# Binder design against an SRPBCC family protein from Arsenicicoccus

Target sequence: MSEHRRTVTVHAPADVTFGYLRDPRHLPDFMPRMRRVEPHDDGTVTVTAVVTPDGTRELEVQGTAWLEVDQEARAMRWGSERHSYRGSLTVGGDVGGDVERATESTVEISLSTEHGDPATIDAGLDRALEAIAARIEALA

Starting minibinder: MRYKVNIKLKGEEVELTLEEIKTIYRQLKRKFEETFGGHPFRSRLYYDLEKILEEEEERRRRQ

All structures and outcomes here came from computational prediction, and none was confirmed by experiment.

Variant 1. Q27L made predicted binding much weaker than in the starting design, the first template. In the binder's first helix, Q27 had rested against target V51 and hydrogen-bonded to target T52, including its backbone. Leucine's side chain cannot form such bonds, a plausible cause, although the new pose was too uncertain to interpret. The swap was dropped.

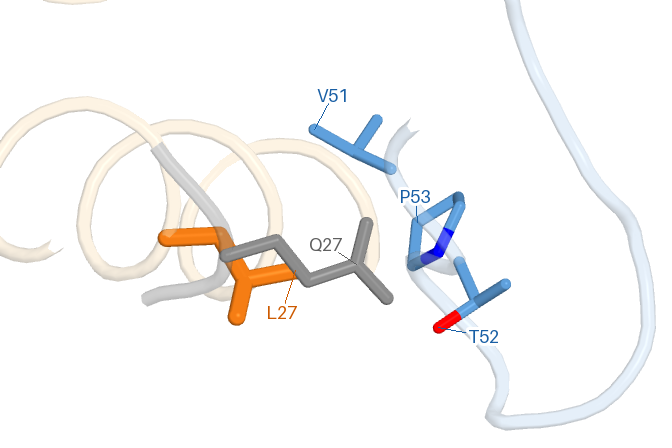
Q27L, with the old side chain in gray, the new one in orange, and target V51, T52 and P53 in blue. In every panel, a dashed line is a polar contact in that particular model; the text goes by what most predictions agree on, which may be fewer bonds.

Variant 2. G37M greatly increased predicted affinity. In the loop between the binder's helices, glycine had only grazed target Y85 and L111. Methionine reached target L27, M31, L67 and W78, apparently filling a hydrophobic pocket with its flexible side chain. Binder F32 also gained contact with target Y85, and binder E33 a hydrogen bond to the backbone of target D117. This variant became the template.

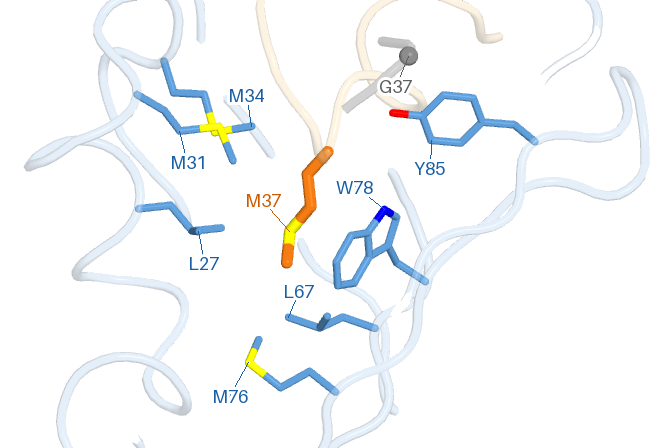
G37M among target L27, M31, L67 and W78, with the old binder overlaid on the new pose.

Variant 3. H39F was expected to hurt binding badly. Both rings lay against target A65, W78 and Y85, but only histidine touched target G79 and hydrogen-bonded to the backbone of target W66. Neighbouring binder G38 also lost its backbone bond to target Y85. This loop position seemed to need a polar ring, and H39 stayed.

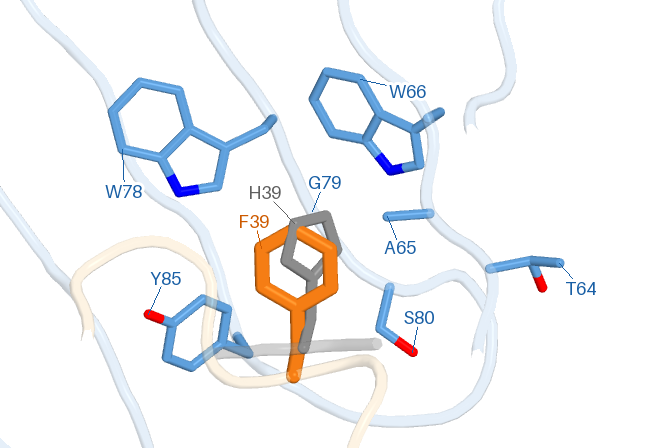
H39F beside target A65, W66, W78, G79 and Y85.

Variant 4. With L28A/M37Y, predicted affinity decreased sharply. In the first helix, alanine gave up leucine's marginal contact with target V51 and V61. In the pocket, tyrosine kept target L27, L67 and W78 and exchanged M31 for M76, while binder H39 lost target A65. The rigid, hydroxyl-bearing ring may have fitted less well than methionine, but neither swap was tested alone. Both were dropped.

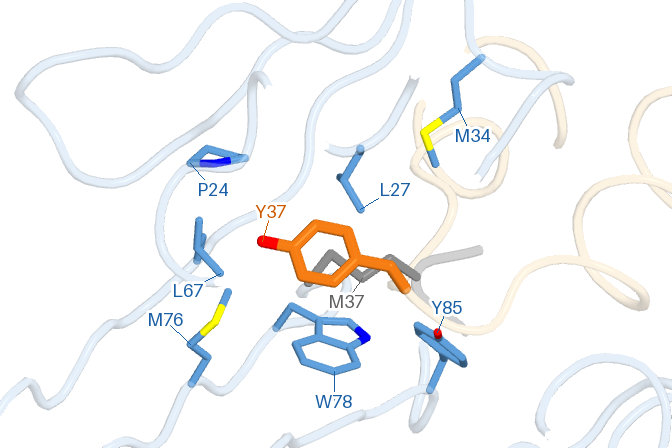
M37Y among target L27, L67, M76 and W78.

Variant 5. E20Q/Y47F left predicted binding about the same. In the first helix, glutamine kept contact with target P53 but removed both a salt bridge to target R57 and a like-charge approach to target D54, effects that may have cancelled. In the second helix, phenylalanine retained target H83 and lost R82. The template was unchanged.

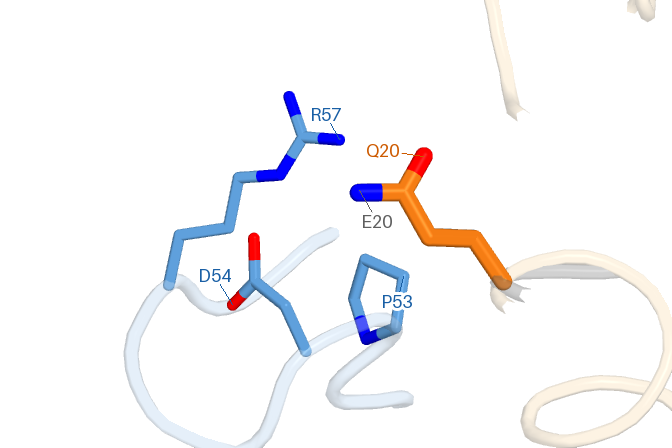
E20Q near target P53, D54 and R57.

Variant 6. T23H/E34R, both in the first helix, was expected neither to help nor to hurt. Histidine preserved threonine's contact with target P53 and added a hydrogen bond to its backbone. Arginine replaced a salt bridge to target R33 with contact between like charges. Either a gain offset a loss or neither mattered much, and neither swap was kept.

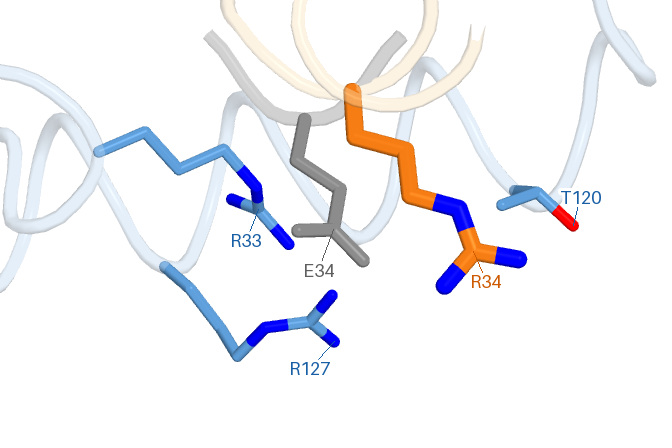
E34R with target R33, T120 and R127.

Variant 7. L9P/T35S gave stronger predicted binding. In an early binder loop, proline still touched target Q62 but lost leucine's backbone bond to it and contacts with target T46 and T64. Just after the first helix, serine traded threonine's contacts with target M31 and R33 for a backbone hydrogen bond to target Y85. Proline may have stiffened its loop, or the smaller serine may have let the interhelical loop settle; their contributions were not separated. Both entered the template.

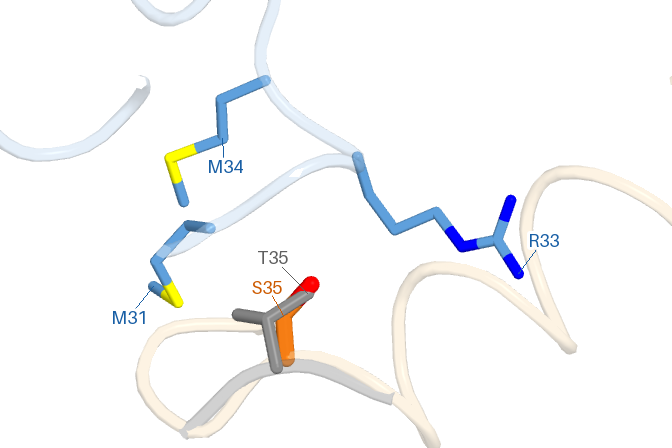
T35S near target M31, R33 and M34.

Variant 8. E33D/H39F decreased predicted affinity. In the first helix, aspartate preserved glutamate's contacts with target G116, D117 and T120. Phenylalanine lost histidine's hydrogen bonds to the backbones of target W66 and G79, along with contact with target W78. Together with variant 3, this made H39F the likelier cause. The pair was discarded.

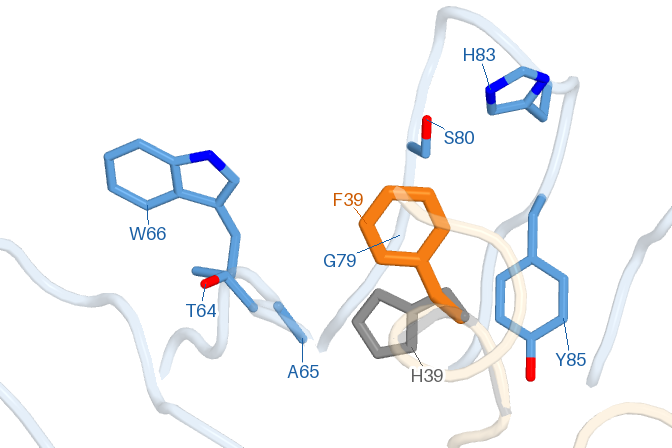
H39F with target A65, W66, G79, S80 and Y85.

Variant 9. For S35D/F41A, predicted binding was far weaker. Aspartate touched target M31 but lacked serine's backbone bond to target Y85. Further along the same loop, binder F41 had spanned target R33, M34, V47 and A49, whereas alanine reached only V47. Either loss could have been responsible, and the template stood.

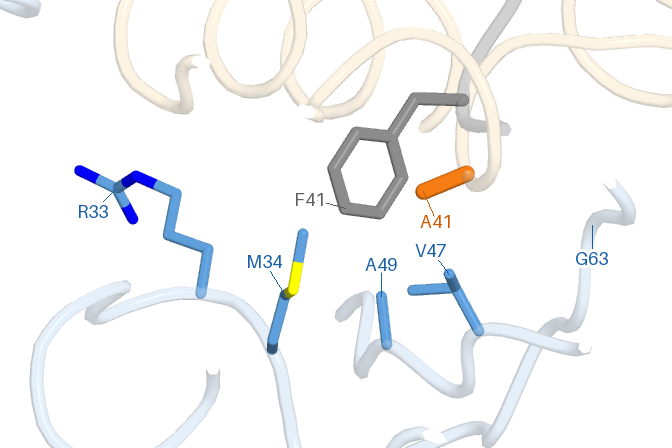
F41A facing target R33, M34, V47 and A49.

Variant 10. F41A alone caused a large decrease in predicted affinity. Alanine kept target V47 but otherwise met target V61 and Q62 in place of R33, M34 and A49. Binder K8 lost its salt bridge to target E60, and binder Q27 and K31 lost contact with target V51 and A49, respectively. The broad ring probably both covered a largely nonpolar patch and held the binder in position. F41 was retained.

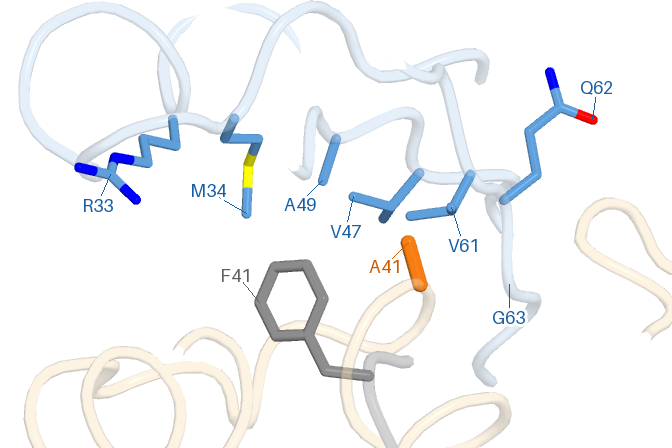
F41A with target R33, M34, V47, A49, V61 and Q62.

Variant 11. R42L/Y47F was expected to hurt binding severely. In the interhelical loop, binder R42 had lain against target H83 and H115, making a backbone hydrogen bond to the former and another hydrogen bond to the latter. Leucine made none of these and only brushed target A49 and V61 to G63. Binder F47 touched target H83 and H115, where tyrosine had touched R82 and H83. Given variant 5, suspicion fell on R42L. Neither swap was kept.

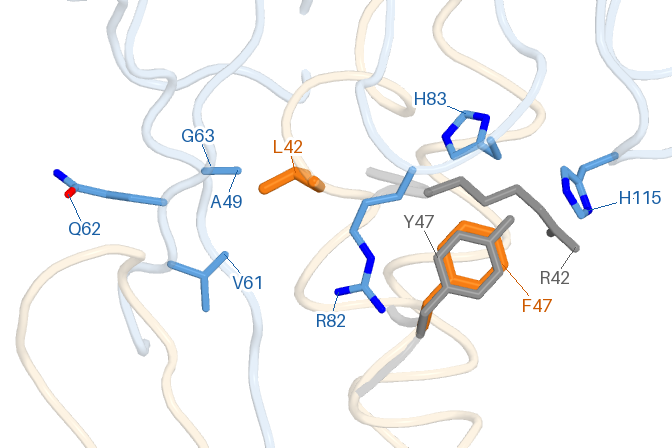
R42L/Y47F with target V61, Q62, R82, H83 and H115, the old binder overlaid on the new pose.

Variant 12. Y47F by itself left predicted affinity essentially unchanged. The ring still met target H83, so the hydroxyl and the lost contact with target R82 appeared dispensable. This pointed more firmly to removal of the long, polar arginine as the cost in variant 11. The template kept Y47.

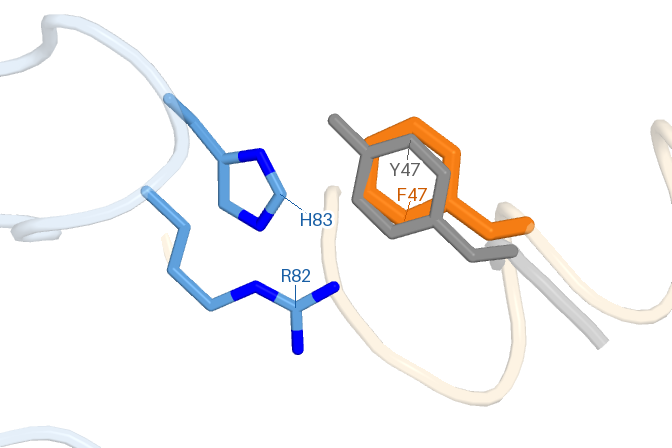
Y47F beside target R82 and H83.

Variant 13. With E33D/Y47F, predicted binding was about level with the template. Aspartate stayed against target G116 and T120 but lost the bond to the backbone of target D117, and phenylalanine this time kept target R82 rather than H83. Tolerance of the shorter acid supported H39F as the cause in variant 8. Neither swap was carried forward.

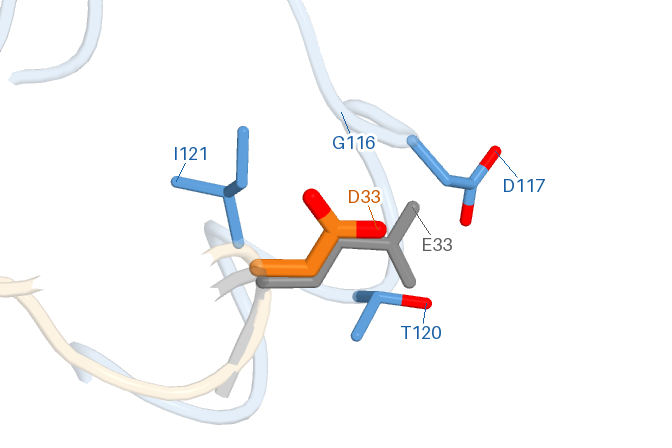
E33D near target G116, D117, T120 and I121.

Variant 14. S35D alone made predicted binding much weaker. Aspartate touched target M31 and formed a salt bridge with target R33, yet the backbone bond to target Y85 disappeared, and binder E33 lost its hold on target D117 and T120. Threonine had also lacked that Y85 bond, so the charge itself may have pulled the loop out of place or been costly to bury. S35 stayed.

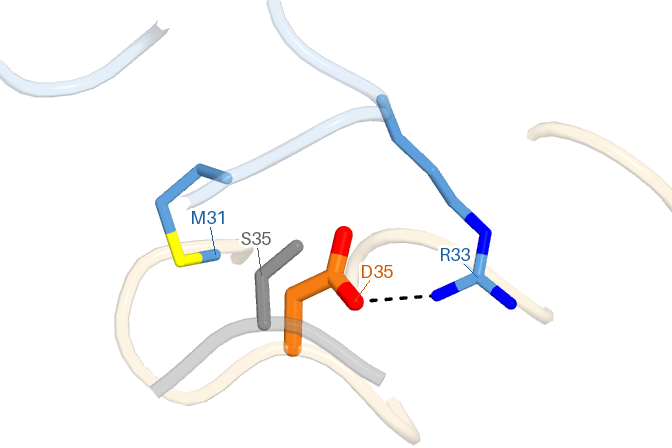
S35D beside target M31 and R33.

Variant 15. F41A/K51R decreased predicted affinity steeply. Alanine lost all four of the ring's partners, target R33, M34, V47 and A49, and lay against target V61 and Q62. In the second helix, lysine had made no consistent contact, while arginine brought its positive charge near target R82. That repulsion may have contributed, but F41A alone had already produced a large loss. Both swaps were dropped.

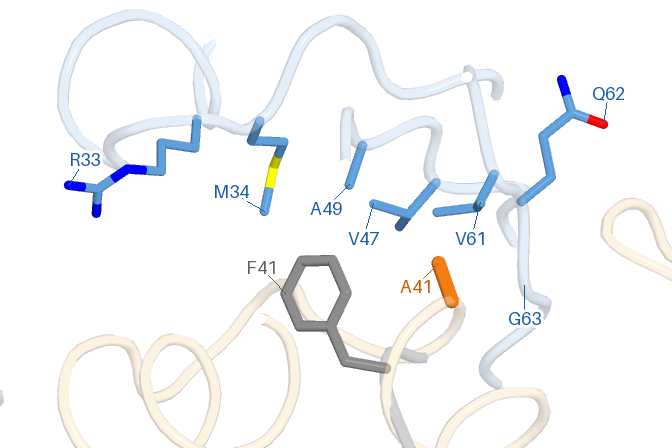
F41A among target R33, M34, V47, A49, V61 and Q62.

Variant 16. E33D/S35D was expected to hurt binding greatly. Binder D35 again exchanged the bond to target Y85 for contact with target M31 and a salt bridge to target R33. Binder D33 lost the bond to target D117 and only skimmed G116, T120 and I121, while binder I7 lost its backbone pairing with target Q62. Variant 14 suggested that S35D was enough to explain the result. The template was retained.

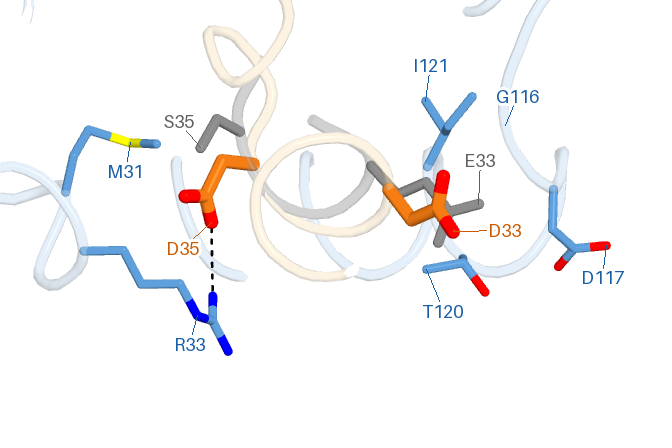
E33D/S35D with target M31, R33, G116, D117 and T120.

The best design was variant 7, which carried L9P/T35S/G37M and had much stronger predicted binding than the start.

Final sequence: MRYKVNIKPKGEEVELTLEEIKTIYRQLKRKFEESFMGHPFRSRLYYDLEKILEEEEERRRRQ

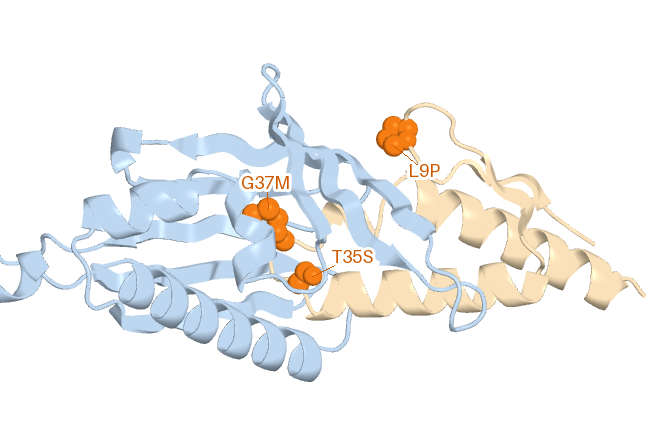
The final complex, with the target in pale blue, the binder in pale orange and the side chains changed by L9P/T35S/G37M as orange spheres.

The predictions favored a binder anchored by its interhelical loop. That meant a flexible hydrophobic side chain at binder position 37 against target L27, L67 and W78, a hydrogen-bonding histidine at 39 for the backbones of target W66 and G79, and a large aromatic ring at 41 over target M34, V47 and A49. They also favored a small, uncharged residue at 35, where serine was adopted together with proline at 9, and probably arginine at 42 for target H83 and H115. In the first helix, they favored glutamine at 27, bonded to target T52. Binder F36 lay among target F30, M31, W78 and L125 but was never varied.

Binder positions 20, 23, 33, 34 and 47 appeared to tolerate the swaps tried, mostly in pairs. The predictions argued against replacing the hydrogen-bonding side chains at 27, 39 and 42 with nonpolar ones, shrinking F41 and, less certainly, putting tyrosine at 37. They also disfavored aspartate at 35, even when it formed a salt bridge.